Interviewer: A tryptophan sits at the end of a helix on our target, a HEPN domain-containing protein from Hyphomicrobiales, and a 70-residue minibinder is modelled against it.

The target sequence: MARTGSTKKKDATYISGRLTVARAYLKEARNSNDWADPGDIGNPSISAVKNCAIAYADALTAKYRGEINQGDHSAVVKLLRAALGKELPNRQEANLKALLDQKDEVQYGSRSKTRDDAERALERLEELVTWAEAQLLK

The starting binder: SELEEARELIEAAERRLRLLLRLNPNASPSYHERYRDAIRELGEVRDSGLSAAEKRQRYREILQEVRAGD

Modelled complex:
């Protein structure tokens, strides 16, 4: 099967860029959680976690389908499933859904998130990222 | 209490590091040694007579050190 060289190069550049962003958010999420006092709100850490998860999902979707969707969280999960099919473990799909279901306090009037909420989100993220990094090497 | 909160922080970190060990069974022996050592140190701090603030400070140092080896 023949593919244009510019298409492959463009996808690789996008994937590399999204991975750079994803890893920066991972560092931010870890640092924010590690330096928070027990009483600090978890919202900043959870925001970094969500951004990290989206960026990894976008990189994988681009790798396997060459499609990009920026803005609809339900589309992120659907596109990833379509791109990976059975290669997306059900557990990782569930982790991604749970992370993306965290709602903005402003948008839905929800109360602030606790630091324990952020810790749990980070645990889910670590599992997702470990899988995603391995998948990206294939 | 502040002391119980500090202990809970440390317990959560221990869980997260154990998770990372489970997720990375084929990582290097150096990786496993660092993570097992960090978990041991966290347990010692958790069970110590250190104040809540001292426990939080040691917690941060241990986590920063283990990640620095990544």
């Amino acid at each position: 099967m023949a593919r244009t060289g510019s298409t492959k190069k463009k996808d690789a550049t996008y994937i590399s860029g999204r991975l750079t962003v994803a890893r920066a958010y991972l560092k931010e999420a870890r640092n924010s959680n590690d330096w928070a006092d027990p009483g600090d709100i978890g919202n900043p850490s959870i925001s970094a976690v969500k951004n990290c998860a989206i960026a990894y999902a976008d990189a994988l979707t681009a790798k396997y389908r060459g499609e990009i969707n920026q803005g609809d969280h339900s589309a992120v999960v659907k596109l990833l499933r379509a791109a990976l099919g059975k290669e997306l473990p059900n557990r990782q799909e569930a982790n991604l859904k749970a992370l993306l279901d965290q709602k903005d306090e402003v948008q839905y009037g929800s109360r602030s998130k606790t630091r324990d909420d952020a810790e749990r989100a980070l645990e889910r993220l670590e599992e997702l990222v470990t899988w995603a990094e391995a998948q990206l090497l294939k | 209490s502040e002391l119980e909160e500090a202990r809970e922080l440390i317990e959560a970190a221990e869980r997260r590091l154990r998770l990372l060990l489970r997720l990375n069974p084929n990582a290097s022996p150096s990786y496993h040694e660092r993570y097992r050592d960090a978990i041991r140190e966290l347990g010692e701090v958790r069970d110590s007579g250190l104040s809540a603030a001292e426990k939080r400070q040691r917690y941060r140092e241990i986590l920063q050190e283990v990640r620095a080896g990544d």

What surrounds that tryptophan?

Designer: Target Trp35 lies between Asp34 and a loop running from Ala36 to Pro38, near an acidic helix bearing Glu119, Glu123, Glu126 and Glu127. The binder covers this site with its first and third helices. All structures and outcomes here are computed, so they are plausible estimates rather than measurements.

Interviewer: Each variant is built on the best design so far, the reference. What does Leu23→Ser do?

Designer: Leu23, in the binder's first helix, rests against target Glu127 and Thr130. Serine is expected to reduce affinity greatly. No reliable binding arrangement emerges, perhaps because serine is too small and polar to replace that packing.

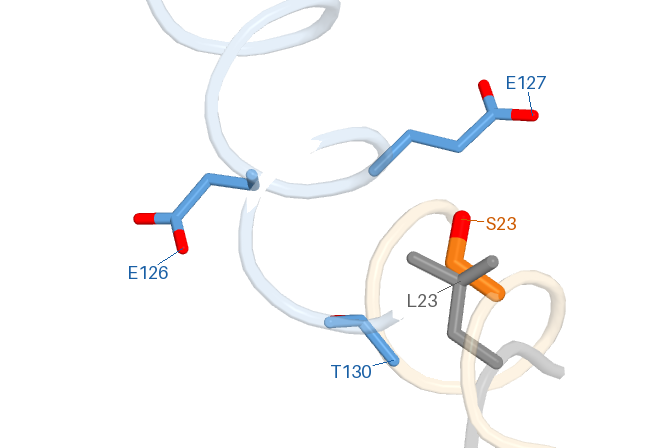
Leu23→Ser beside target Glu126, Glu127 and Thr130, with the old side chain gray, the new one orange and target residues blue. Dashes in these pictures mark polar contacts in a single prediction; the text follows the consensus of the predictions, so the two can differ.

Interviewer: And Leu9→Gln, in the same helix?

Designer: Leu9 touches target Arg115. This variant is far superior by the score and becomes the reference. Glutamine hydrogen-bonds to the backbone of target Ala36, which leucine's side chain cannot do, and this probably anchors the helix to the loop.

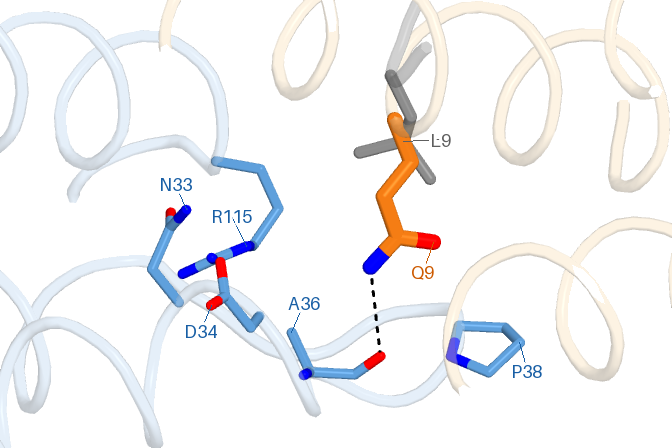
Leu9→Gln with target Asn33, Asp34, Ala36, Pro38 and Arg115.

Interviewer: What about Arg67→Phe, in the third helix?

Designer: Arg67 hydrogen-bonds to target Asn31 and forms a salt bridge with Asp34. The substitution is expected to reduce affinity. The binder adopts a different pose, with phenylalanine against target Tyr25, Glu28, Pro44, Ser47 and Ala48, suggesting that arginine's polar contacts help set the original orientation.

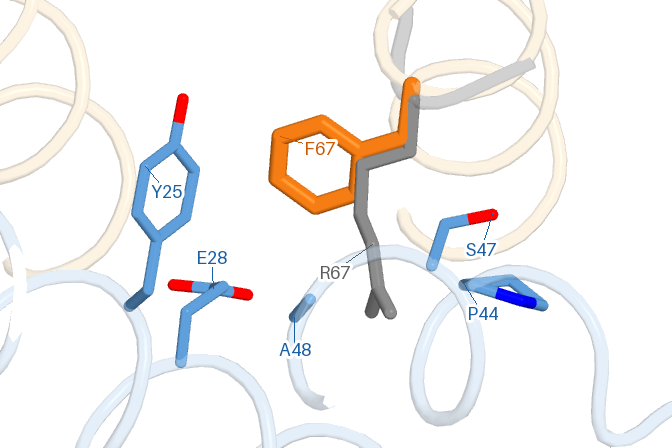
Arg67→Phe, with the old binder laid onto the new pose, near target Tyr25, Glu28, Pro44, Ser47 and Ala48.

Interviewer: How does Arg16→Asn fare?

Designer: From the first helix, Arg16 pairs with target Asp34 and Glu119 and leans on Leu122. Asparagine is far inferior by the score. The binder has no dependable placement, presumably because a short, neutral side chain cannot link those acids.

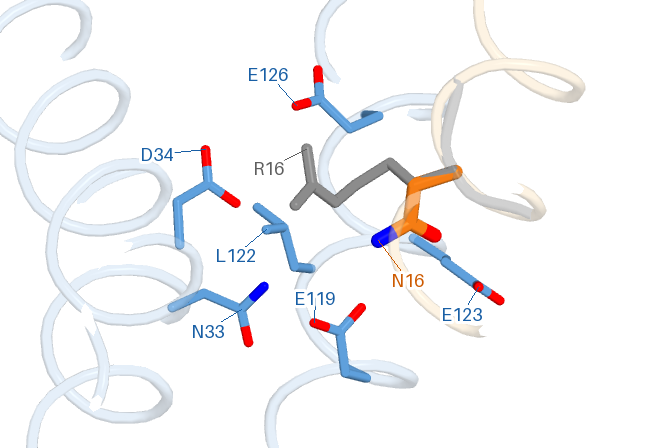
Arg16→Asn laid onto the earlier pose, near target residues including Asp34, Glu119 and Leu122.

Interviewer: And next door, Arg15→Asn?

Designer: Arg15 makes a salt bridge with target Glu123. Replacing it is expected to reduce affinity. Asparagine only grazes that glutamate, so the lost charge pairing is the likely cost.

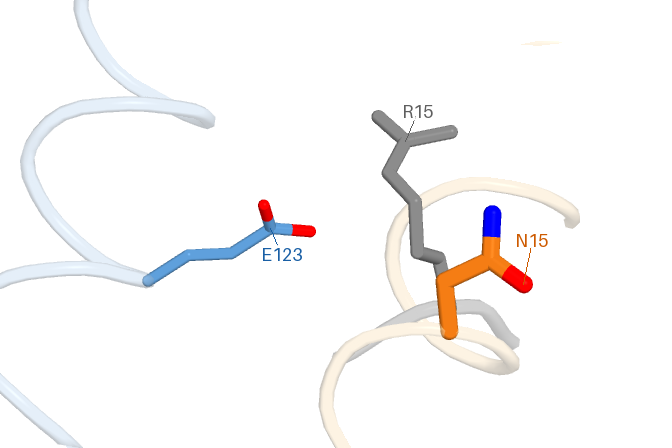
Arg15→Asn with target Glu123.

Interviewer: What happens with Gln64→Tyr?

Designer: Gln64, in the third helix, lies against target Trp35. By the score, the variant is inferior. Tyrosine finds no lasting contact, so its rigid ring may fit poorly where flexible glutamine reaches the tryptophan.

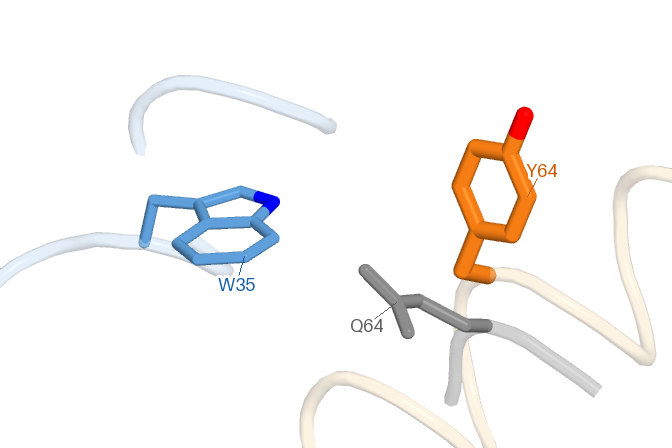
Gln64→Tyr with target Trp35.

Interviewer: Suppose Ala12→Arg, Arg16→Tyr and Leu19→Phe come together.

Designer: In the first helix, Ala12 touches target Glu119, Arg16 bridges target Asp34 and Glu119, and Leu19 meets target Glu123. The combination is expected to reduce affinity. Arg12 pairs with target Asp116 and Glu119 but approaches the like-charged Arg115. Tyr16 contacts target Leu122 and Glu126, while Phe19 spreads over target Glu123, Glu126 and Glu127. Losing Arg16's bridges may outweigh these gains, though the effects are not separated here.

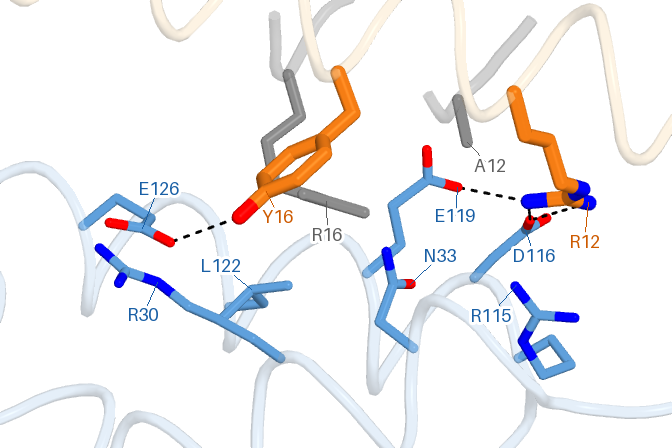
Arg16→Tyr and Ala12→Arg among target residues including Arg115, Asp116, Glu119, Leu122 and Glu126.

Interviewer: What does Arg67→Tyr give?

Designer: It removes the arginine that holds target Asn31 and Asp34, and it is expected to reduce affinity sharply. No convincing pose remains. Neither aromatic residue supplies the charge this position seems to need, although the contacts don't explain why tyrosine fares worse.

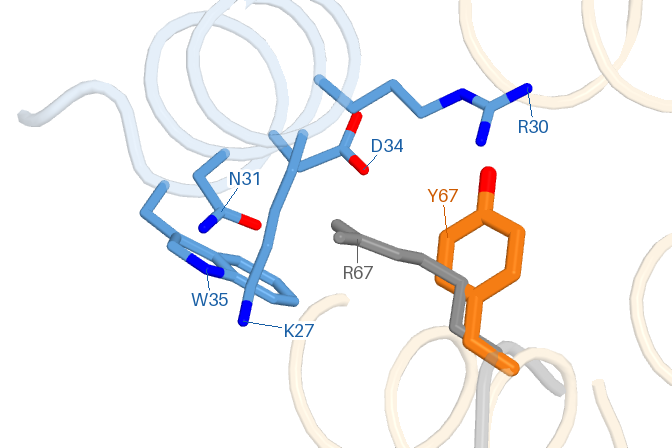
Arg67→Tyr laid onto the earlier pose, with target Lys27, Arg30, Asn31, Asp34 and Trp35.

Interviewer: And Ser30→Glu, in the binder's second helix?

Designer: Ser30 has no regular partner on the target. The score is essentially unchanged, and the reference stays. Glutamate finds no partner either. Binder Leu63 loses contact with target Trp35, apparently at little cost.

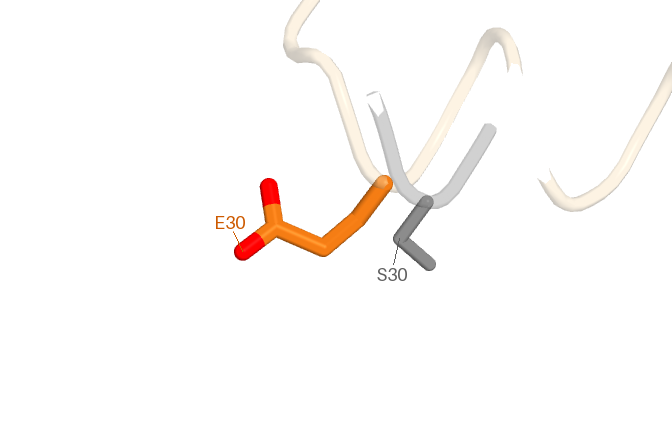
Ser30→Glu, with no target residue close enough to draw.

Interviewer: How about Ala12→His?

Designer: Ala12 sits against target Glu119. Histidine is inferior by the score. It touches the same glutamate, but binder Leu63 and Gln64 both leave target Trp35, so the added bulk may shift how the binder sits.

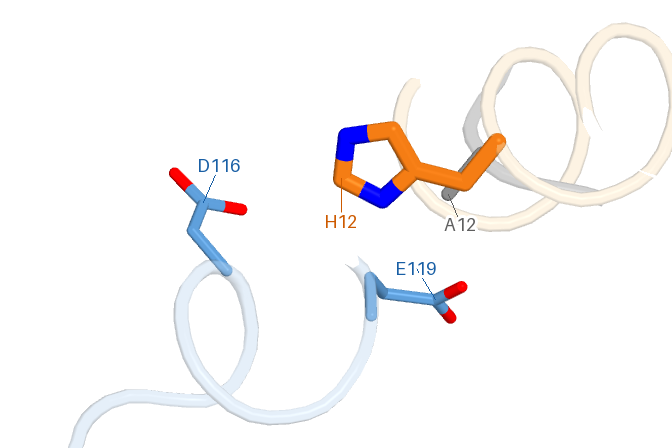
Ala12→His with target Asp116 and Glu119.

Interviewer: What follows from Asn24→Glu?

Designer: Asn24, in a binder loop, just brushes target Thr130. The substitution is expected to reduce affinity. Glutamate's contact is equally faint, while binder Arg67 loses its hydrogen bond to target Asn31. Repulsion from the acidic helix is possible, but the local contacts don't settle it.

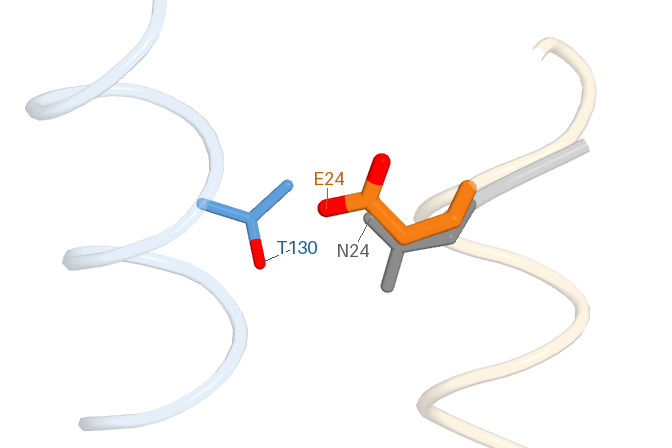
Asn24→Glu with target Thr130.

Interviewer: Take Tyr59→Arg, Arg60→Tyr and Glu65→Arg together.

Designer: All lie in the third helix. Tyr59 touches target Asp34 and hydrogen-bonds to its backbone. Arg60 does likewise with target Trp35 and also pairs with Asp37, while Glu65 has no stable contact. The variant is superior by the score and becomes the reference. Arg59 hydrogen-bonds to the backbone of target Asn33 and Asp34, Tyr60 keeps only the tryptophan packing, and Arg65 stays unengaged. Binder Gln9 also gains contact with target Pro38. The backbone bonds or the more positive overall charge could help, but no single substitution can take the credit.

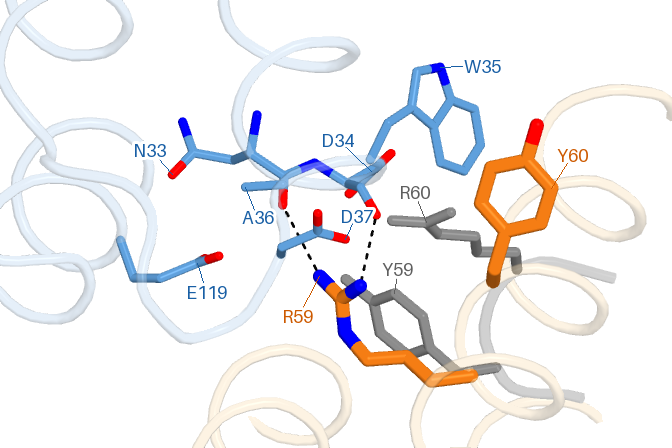
Tyr59→Arg and Arg60→Tyr with target Asn33 through Asp37 and Glu119.

Interviewer: From there, what does Tyr60→Lys do?

Designer: Tyr60 only rests on target Trp35. Lysine is expected to enhance affinity, and it is carried forward. It keeps that packing while restoring the hydrogen bond to the Trp35 backbone and the salt bridge with target Asp37. A long chain with a positive tip seems to serve both neighbours.

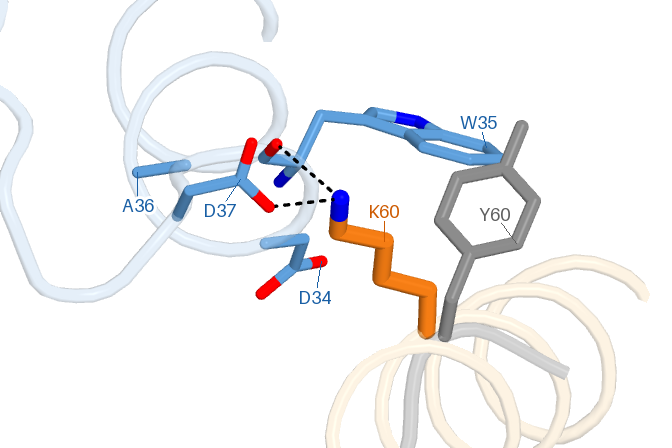
Tyr60→Lys with target Asp34, Trp35, Ala36 and Asp37.

Interviewer: And Ser51→Pro?

Designer: Ser51 occupies a binder loop off the interface. The variant is about level by the score and is not kept. Proline doesn't engage the target either, which probably explains the indifference.

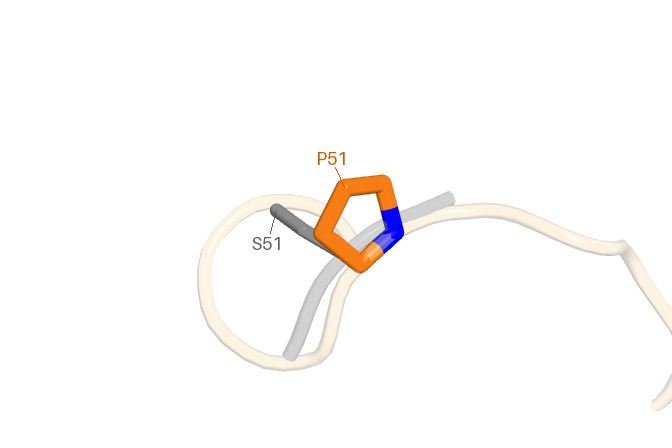
Ser51→Pro, with no target residue near enough to show.

Interviewer: What of Glu5→Val, Leu23→Pro and Leu63→Met?

Designer: Glu5, early in the first helix, touches target Pro38. Leu23 covers target Glu126, Glu127 and Thr130, and Leu63 meets target Asp34 from the third helix. Together the substitutions are far inferior by the score, and the pose becomes uncertain. Proline is a suspect, since it disrupts helices and serine also fares badly there, but the others may contribute.

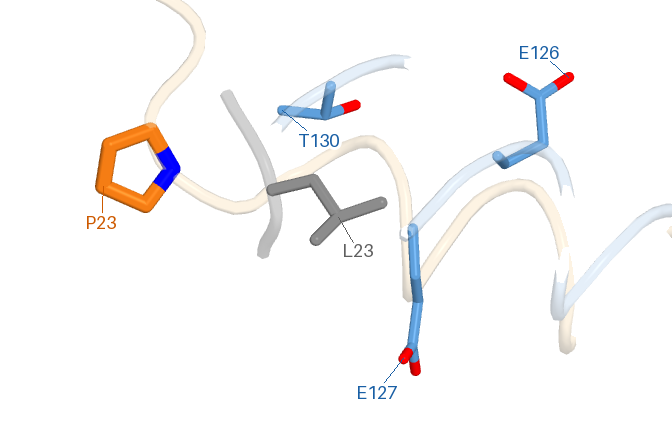
Leu23→Pro laid onto the earlier pose, with target Glu126, Glu127 and Thr130.

Interviewer: How do Glu5→Met, Gln9→Val and Arg16→Leu fare?

Designer: Glu5 and Gln9 touch target Pro38, Gln9 bonds to the backbone of target Ala36, and Arg16 links target Asp34 and Glu119. This set is expected to reduce affinity greatly. No trustworthy complex emerges, plausibly because nonpolar side chains cannot make those polar links, though the blame cannot be divided.

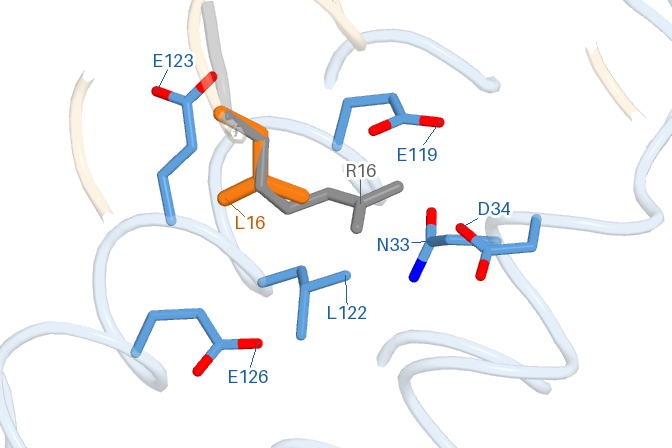
Arg16→Leu laid onto the earlier pose, near target residues including Asp34, Glu119 and Leu122.

Interviewer: And Arg16→Tyr alone?

Designer: Arg16 holds those same acids and touches target Leu122. Tyrosine is inferior by the score. It retains the Leu122 contact and hydrogen-bonds to target Glu126, which apparently does not repay the lost salt bridges.

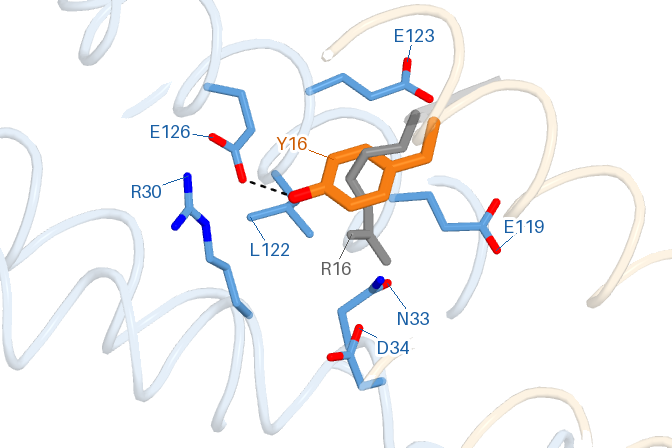
Arg16→Tyr among target residues including Asp34, Glu119, Leu122 and Glu126.

Interviewer: What does Ser30→Glu do in the current reference?

Designer: Binder Ser30 still lies off the interface. Predicted affinity is about the same, so serine stays. Glutamate again seems too distant to matter.

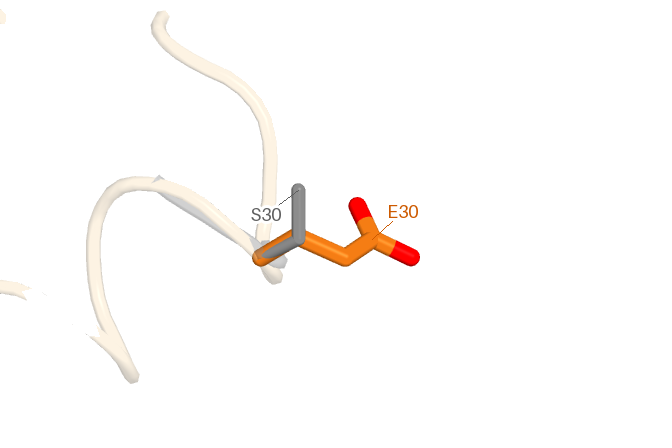
Ser30→Glu, with no target residue within drawing range.

Interviewer: Which design comes out best overall?

Designer: The one carrying Leu9→Gln, Tyr59→Arg, Arg60→Lys and Glu65→Arg relative to the start. It is far superior to the starting binder by the score, and its interface is predicted with confidence.

Its sequence: SELEEAREQIEAAERRLRLLLRLNPNASPSYHERYRDAIRELGEVRDSGLSAAEKRQRRKEILQRVRAGD

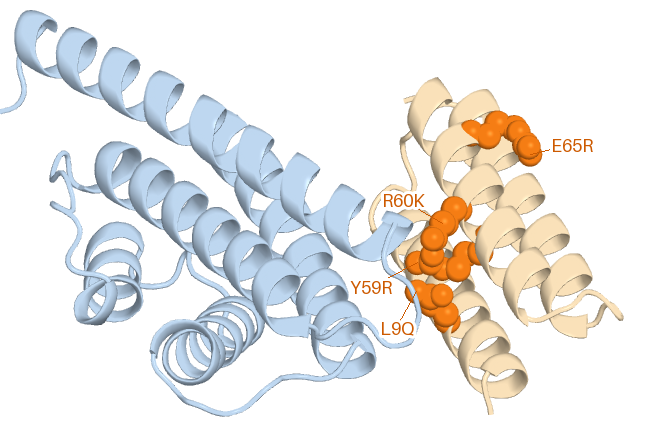
The final complex, with the target pale blue, the binder pale orange and side chains that differ from the start as orange spheres.

Interviewer: So what does this target want from a binder?

Designer: The predictions favor long, positive side chains facing its acids: binder Arg16 between target Asp34 and Glu119, Arg67 at target Asn31 and Asp34, Arg15 at target Glu123, and Lys60 across target Trp35 and Asp37. They also favor hydrogen bonds to the target's backbone, from Gln9 and possibly Arg59, which in the final design also pairs with target Glu119. For packing, they prefer leucine at binder position 23, a small alanine at 12 and glutamine at 64.

They disfavor aromatic replacements at binder positions 16, 64 and 67, asparagine at 15 or 16, serine at 23 and glutamate at 24. The substitutions at 30 and 51, away from the target, make little predicted difference.